The target was the MoaD/ThiS family protein from Aerophobetes bacterium.

Target sequence: MPEVLVKFYAGLKEKIGKSEVAVKANNPKEAIDALKYKLGDNFSRWVLGKDGLIKDHYVFLVNEQIVNKENLNTKKLKEGDILHIFPPIAGG
Starting binder sequence: EFEILKKPKLSIKEALDFIEELEEEFEEEVQDLITSAIIFIAASKNGKDLKGLKFTAKELKEAVEKLIEKYKDEEEQKEVLEEILEILN

Neither the structures nor the effects on binding were measured in a laboratory; all came from a structure prediction model and its scoring of the interface.

## L16K and L33F

Judged against the parent sequence, which here was the starting design, the L16K and L33F variant's predicted hold on the target was far looser. L16, on the binder's first helix, had packed on target Y9, H84 and F86; L33, on the second, had packed on target I89. The model no longer placed the binder with confidence, so no new contacts could be read. A likely reason is that lysine put a charge where a greasy side chain had been buried, though L33F may have contributed.

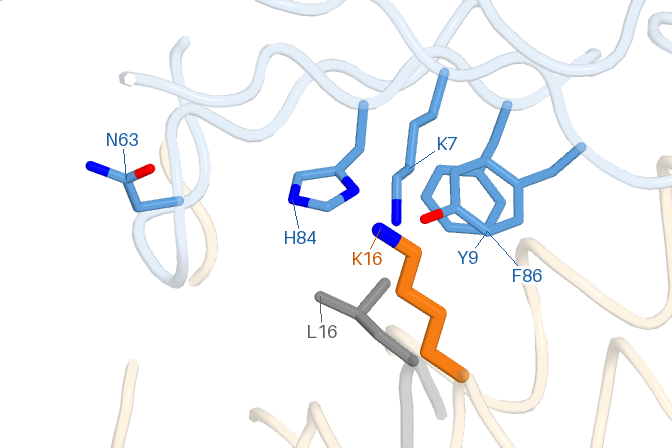
The L16K replacement laid onto the earlier design's pose, with the old side chain in gray, the new one in orange and target residues K7, Y9, N63, H84 and F86 in blue. In every panel, a dashed line is a polar contact in that particular model; the text counts only contacts that most of the models share.

## I19M and T35L

The binder was altered by I19M on helix 1 and T35L on helix 2. Its grip on the target was thereby loosened, the model predicted. I19 had packed on target Y9 and F86; M19 packed on A10 instead. L35 kept T35's contact with F86 and added Y9 and A10. More greasy contact at 35 did not rescue the pair, perhaps because the contacts of I19 mattered more.

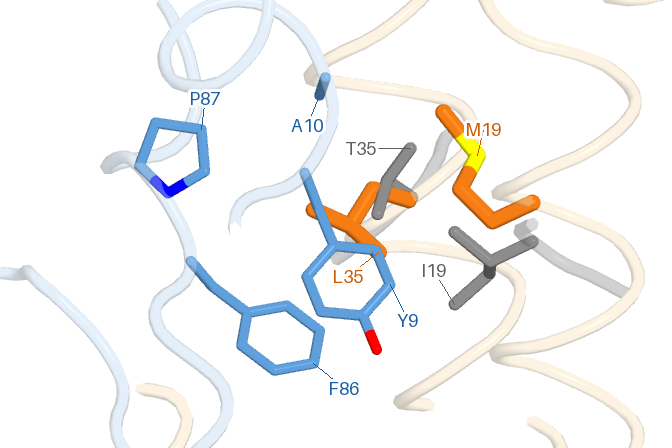
I19M and T35L in close-up, with target residues Y9, A10, F86 and P87.

## E24R and Q31L

The paired replacements E24R, in the loop after helix 1, and Q31L, on helix 2, were predicted to spare affinity for the target, leaving it about the same. The parent sequence stayed as it was. E24 had formed a salt bridge with target K13, which the positively charged R24 could not keep. L31 still packed on target A10, as Q31 had. The salt bridge at 24 therefore seemed to count for little, unless L31 made up for its loss.

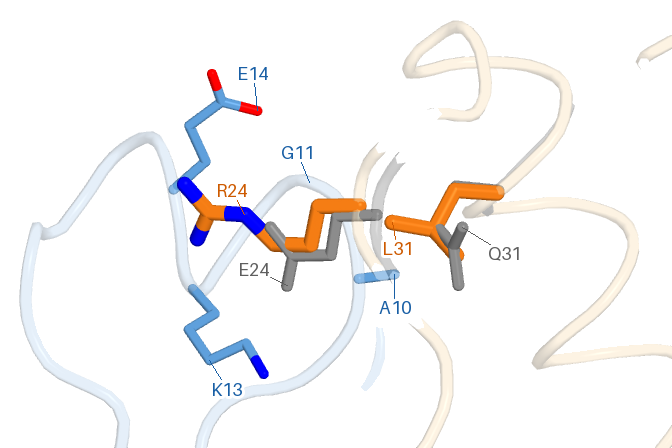
E24R and Q31L in close-up, with target residues A10, G11, K13 and E14.

## I19K, E24D and K54Q

Given I19K, E24D and K54Q, the variant was expected to fall far short of the parent sequence in binding the target. In the parent, I19 packed on target Y9 and F86, E24 paired with target K13, and K54, in a later loop, packed on target H57. No trustworthy placement came back for the variant. I19K was the likeliest culprit, since it set a charged side chain against two aromatic rings, but the three replacements were never separated.

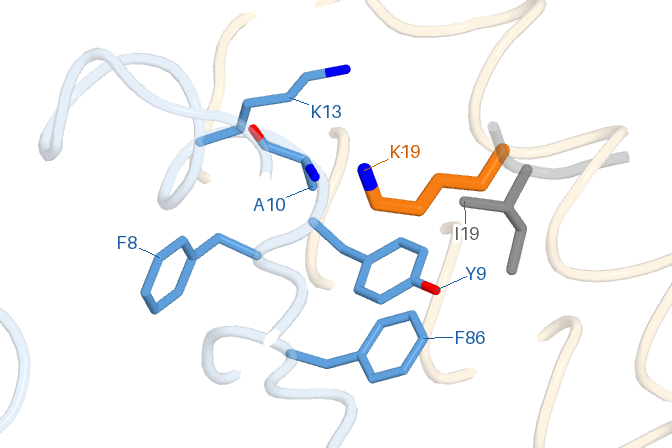
The I19K replacement laid onto the earlier design's pose, with target residues F8, Y9, A10, K13 and F86.

## I12A and E20K

In the I12A and E20K variant, predicted recognition of the target was much poorer than in the parent sequence. Both positions lie on helix 1. I12 had packed on target E64, while E20 had formed a salt bridge with target K7 and both hydrogen-bonded to and packed on target Y9. Again the model gave no dependable pose. E20K reversed the charge facing K7, so repulsion between two lysines probably hurt; the smaller A12 may have added to it.

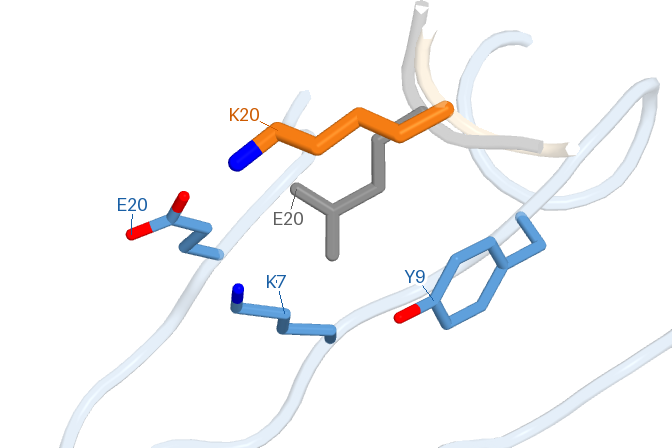
E20K in close-up, with target residues K7, Y9 and E20.

## L16M, E24Q and K54Q

Judged against the parent sequence, the L16M, E24Q and K54Q variant's hold on the target was predicted to be neither firmer nor looser. M16 kept packing on target H84 but let go of Y9 and F86, and T35 lost F86 as well. Q24 gave up the salt bridge with target K13. Q54, however, still packed on H57 and added hydrogen bonds, from its side chain to the backbone of H57 and Y58 and from its own backbone to H57. Those gains may have offset the losses.

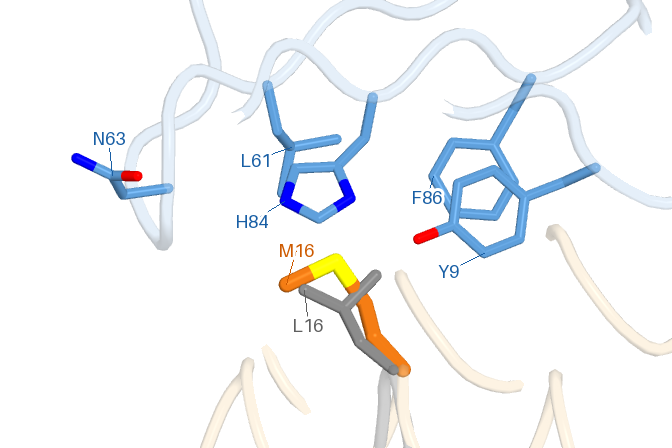
L16M in close-up, with target residues Y9, L61, N63, H84 and F86.

## E20I and L53M

The binder was altered by E20I on helix 1 and L53M in a loop. Its grip on the target was predicted to be loosened as a result. I20 lost the salt bridge with target K7 and the hydrogen bond to target Y9, retaining only a slight touch on Y9. M53 packed on target V59 and I66, just as L53 had. The damage therefore probably came from position 20, where isoleucine carried no charge to offer K7.

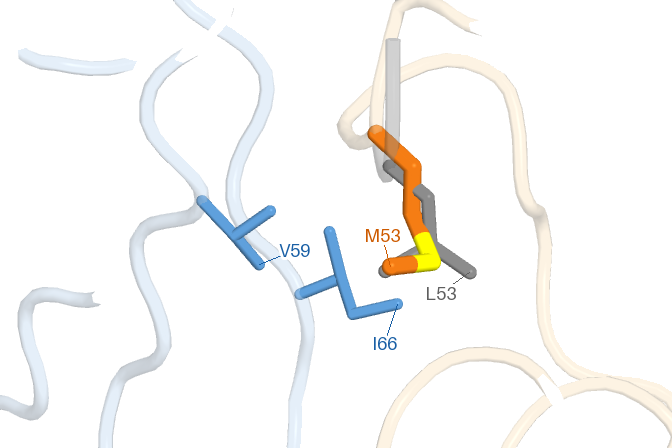
L53M in close-up, with target residues V59 and I66.

## I12V, D32N and S36G

The I12V, D32N and S36G replacements were predicted to boost affinity for the target, and this variant became the parent sequence. V12 still packed on target E64. On helix 2, N32 kept both its side chain's hydrogen bond to the backbone of target G11 and its packing on P87, while G36 touched I89 only lightly. The one new contact was a hydrogen bond from K54's backbone to H57. So modest a change in contacts did not explain the gain, nor say which replacement earned it.

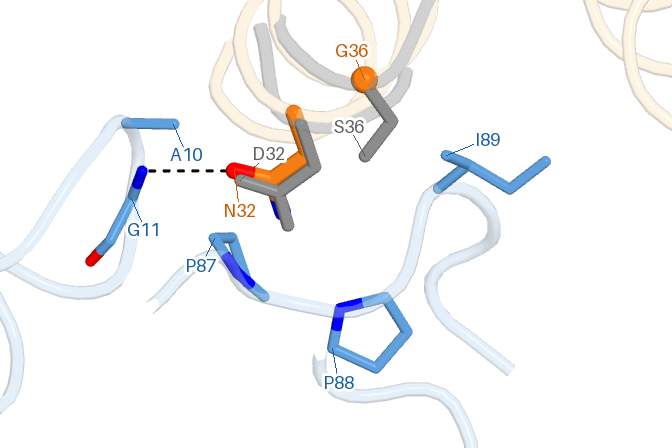
D32N and S36G in close-up, with target residues A10, G11, P87, P88 and I89.

## Q31M and K48Q

Given Q31M and K48Q, the variant was expected to surpass the parent sequence in binding the target, and it was carried forward in its place. M31 packed on target A10 as Q31 had. K48, in a loop, had made no lasting contact; Q48 packed on target Q65, hydrogen-bonded to it, and hydrogen-bonded to the backbone of E64 and I66. A neutral, polar side chain seemed well suited to that spot, though M31 could have shared in the gain.

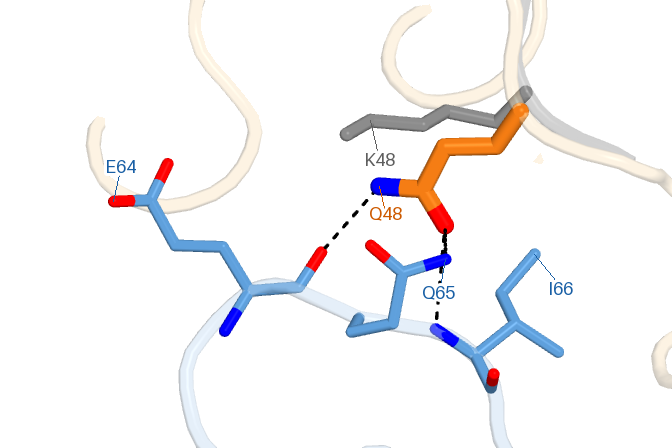
K48Q in close-up, with target residues E64, Q65 and I66.

## E23I and K51Y

In the E23I and K51Y variant, recognition of the target was predicted to be poorer than in the parent sequence. E23, near the end of helix 1, had formed a salt bridge with target K13, hydrogen-bonded to the backbone of A10, and packed on Y9 and A10. I23 made no lasting contact. Y51, in a loop, only grazed target N68 and E70, as K51 had. Losing the acid at 23 was the more probable cause.

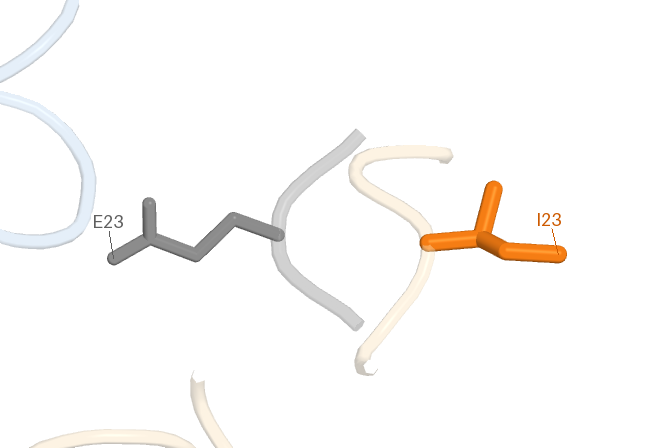
E23I, with the old binder laid onto the new pose; no target residue lies close enough to be drawn.

## S11T and Q48E

Judged against the parent sequence, the S11T and Q48E variant's hold on the target was predicted to be far looser. E48 lost the hydrogen bonds to target E64, Q65 and I66, and did no more than brush E64 and I66. Nearby, V12 and K13 lost their backbone hydrogen bonds to E64, and T11 lost S11's faint touch on it. An acid at 48 close to the acidic E64 probably met repulsion, though S11T was not tested apart.

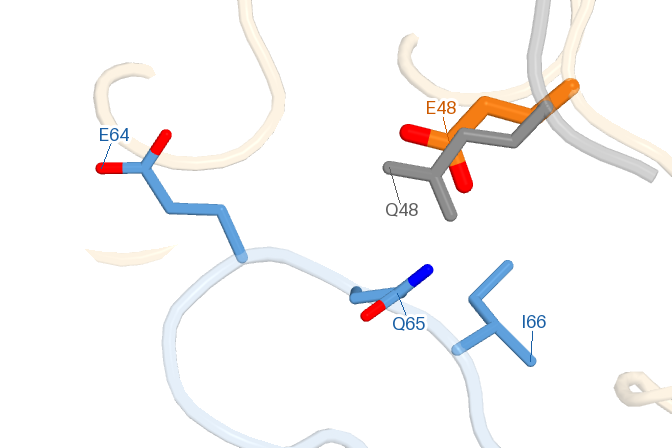
Q48E in close-up, with target residues E64, Q65 and I66.

## K13M, G52V and F55L

The binder was altered by K13M on helix 1 and by G52V and F55L in a loop. Its grip on the target was thereby greatly loosened, by the model's estimate. M13 kept K13's contacts with target E64. V52 traded a backbone hydrogen bond to target N68 for packing on I66 and N68, and L55 was left with only a weak touch on I89, where F55 had packed. The loop replacements looked the more harmful, but which of them did more was unclear.

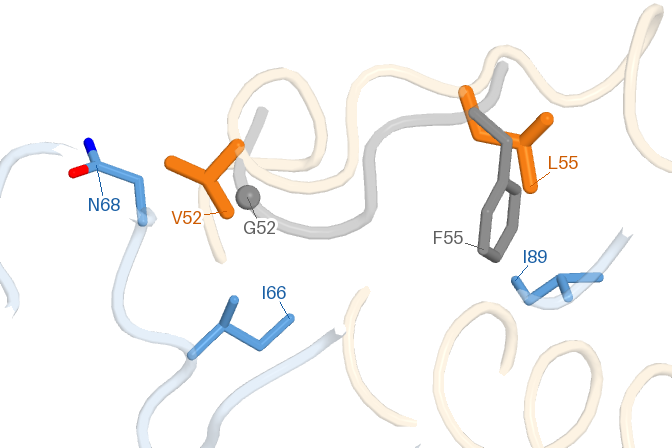
G52V and F55L in close-up, with target residues I66, N68 and I89.

## E20Q and L50S

The E20Q and L50S replacements were predicted to compromise affinity for the target. Q20 still packed on target K7, but it lost the salt bridge there and all contact with Y9. S50, in a loop, lost L50's light touch on target I66. Glutamine is close to glutamate in size but has no charge, so the missing charge was a plausible cause, with L50S as a possible accomplice.

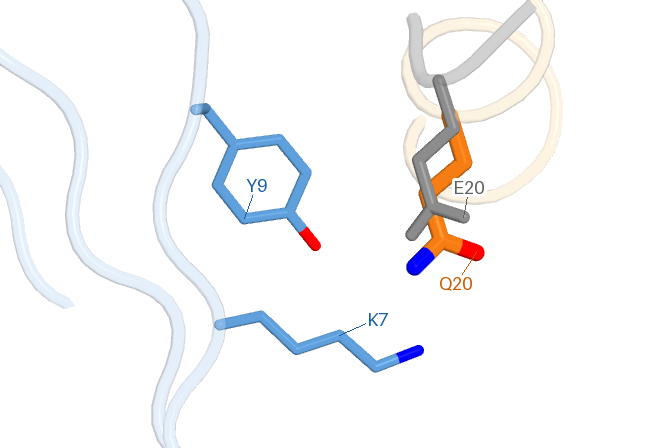
E20Q in close-up, with target residues K7 and Y9.

## K9N and K54R

Given K9N and K54R, the variant was expected to surpass the parent sequence in binding the target, and it became the new parent. Position 9, in a loop, made no lasting contact before or after. R54 kept K54's packing on target H57 and its positive charge, and its backbone gained a hydrogen bond to H57. T35 also packed on A10, while V12 lost its backbone bond to E64. Position 54 offered the clearer explanation, but the two were not tested apart.

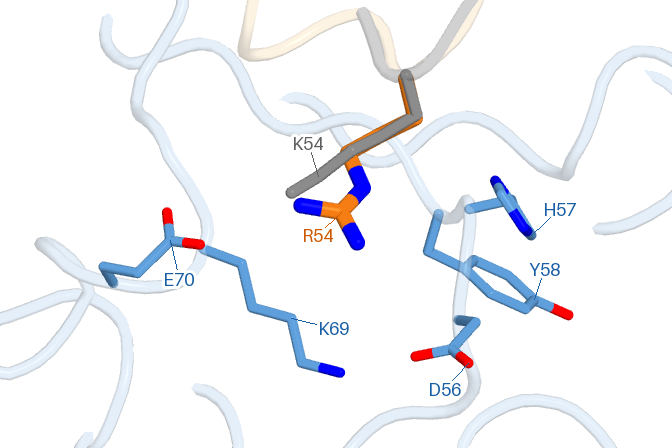
K54R in close-up, with target residues D56, H57, Y58, K69 and E70.

## M31F and L53Y

In the M31F and L53Y variant, recognition of the target was predicted to be much poorer than in the parent sequence. F31 still packed on target A10, and Y53 packed on V59 as well as I66. Other greasy contacts appeared too, yet G52 lost its backbone hydrogen bond to target N68. The contacts did not account for so large a drop; the bulk of the new rings may have been hard to fit.

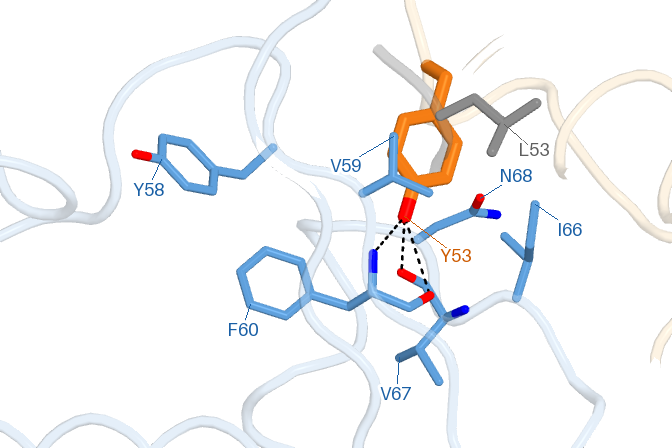
L53Y, with the old binder laid onto the new pose and target residues Y58, V59, F60, I66, V67 and N68.

## E24R and N32F

Judged against the parent sequence, the E24R and N32F variant's predicted hold on the target was far looser. E24 had no lasting contact left to lose. N32 had hydrogen-bonded through its side chain to the backbone of target G11 and packed on P87. The model could not settle on a pose for the variant. Phenylalanine's side chain cannot form that hydrogen bond, which made N32F the likelier fault.

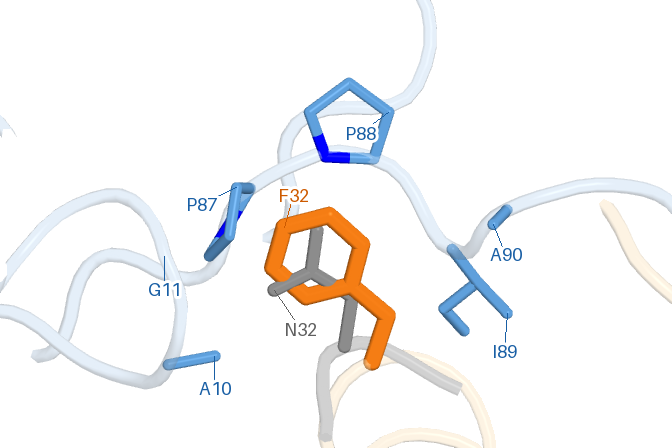
N32F in close-up, with target residues A10, G11, P87, P88, I89 and A90.

## L16M and L33A

The binder was altered by L16M and L33A. Its grip on the target was predicted to be greatly loosened. M16 held on to target H84 and F86 and swapped Y9 for L61. A33 barely reached I89, where L33 had packed, and N32 lost its hydrogen bond to G11. Since L16M had been tolerated in other company, the small alanine at 33 drew more suspicion, without proof.

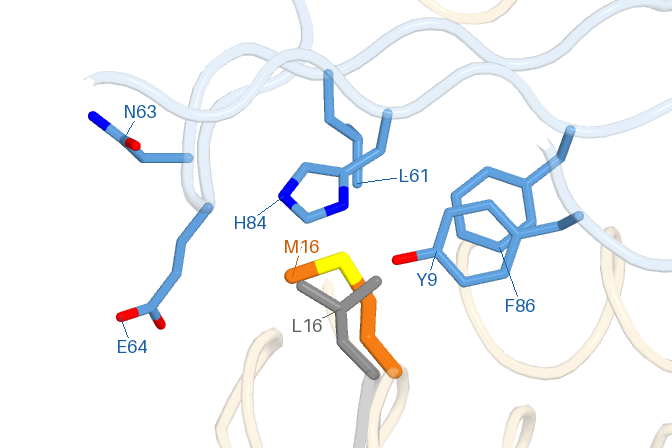
L16M in close-up, with target residues Y9, L61, N63, E64, H84 and F86.

## E20V and F55Q

The E20V and F55Q replacements were predicted to compromise affinity for the target. V20 lost the salt bridge with target K7 and the hydrogen bond to Y9, keeping a bare touch on Y9. Q55 still packed on target I89. E23 regained its salt bridge with target K13, but that did not make up the difference. The uncharged side chain at 20 was the probable weak point.

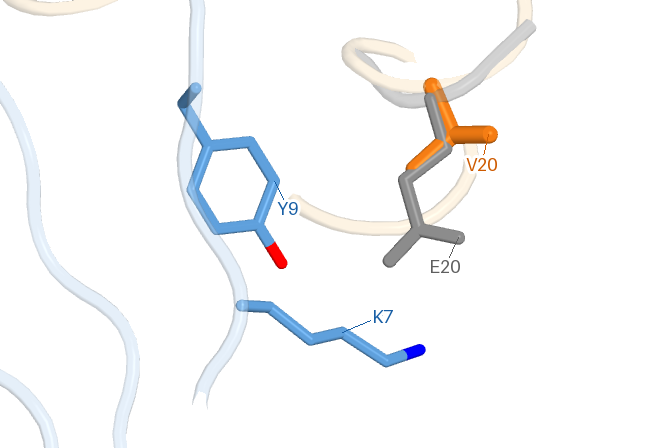
E20V in close-up, with target residues K7 and Y9.

## The best sequence

The best sequence overall was the K9N and K54R variant, which also carried I12V, Q31M, D32N, S36G and K48Q. It was predicted to bind far better than the starting design.

Final binder sequence: EFEILKKPNLSVKEALDFIEELEEEFEEEVMNLITGAIIFIAASKNGQDLKGLRFTAKELKEAVEKLIEKYKDEEEQKEVLEEILEILN

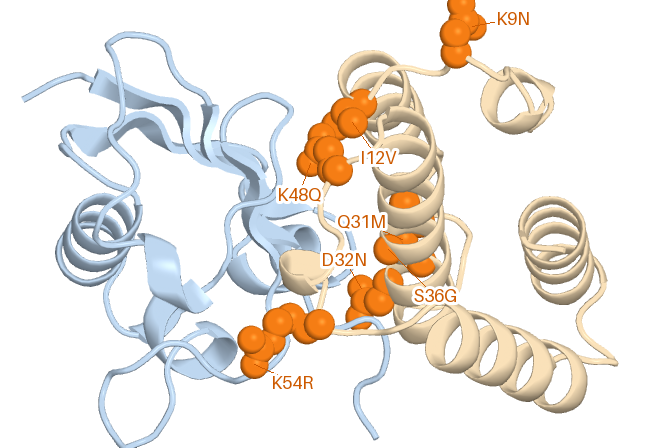
The whole final complex, with the target in pale blue, the binder in pale orange and the side chains that differ from the start as orange spheres.

## What this target wants from a binder

The predictions favored a greasy face on the two helices. L16 and I19 covered target Y9, H84 and F86, and L33 covered I89. Lysine at 16 or 19 went with a severe loss; methionine at 16 had mixed results.

Beside that face, position 20 called for an acid to pair with target K7. Lysine, isoleucine, glutamine and valine all appeared in weaker variants, always with a partner edit. E23 also looked worth keeping, while E24 seemed dispensable.

On helix 2, asparagine at 32 suited the backbone of target G11, and phenylalanine there was best avoided. In the loops, the predictions favored neutral glutamine at 48 rather than an acid beside target E64, and a positive charge at 54 near H57, although glutamine at 54 was tolerated once. G52, L53 and F55 were safest left alone, with the doubt that every replacement there was tested in company.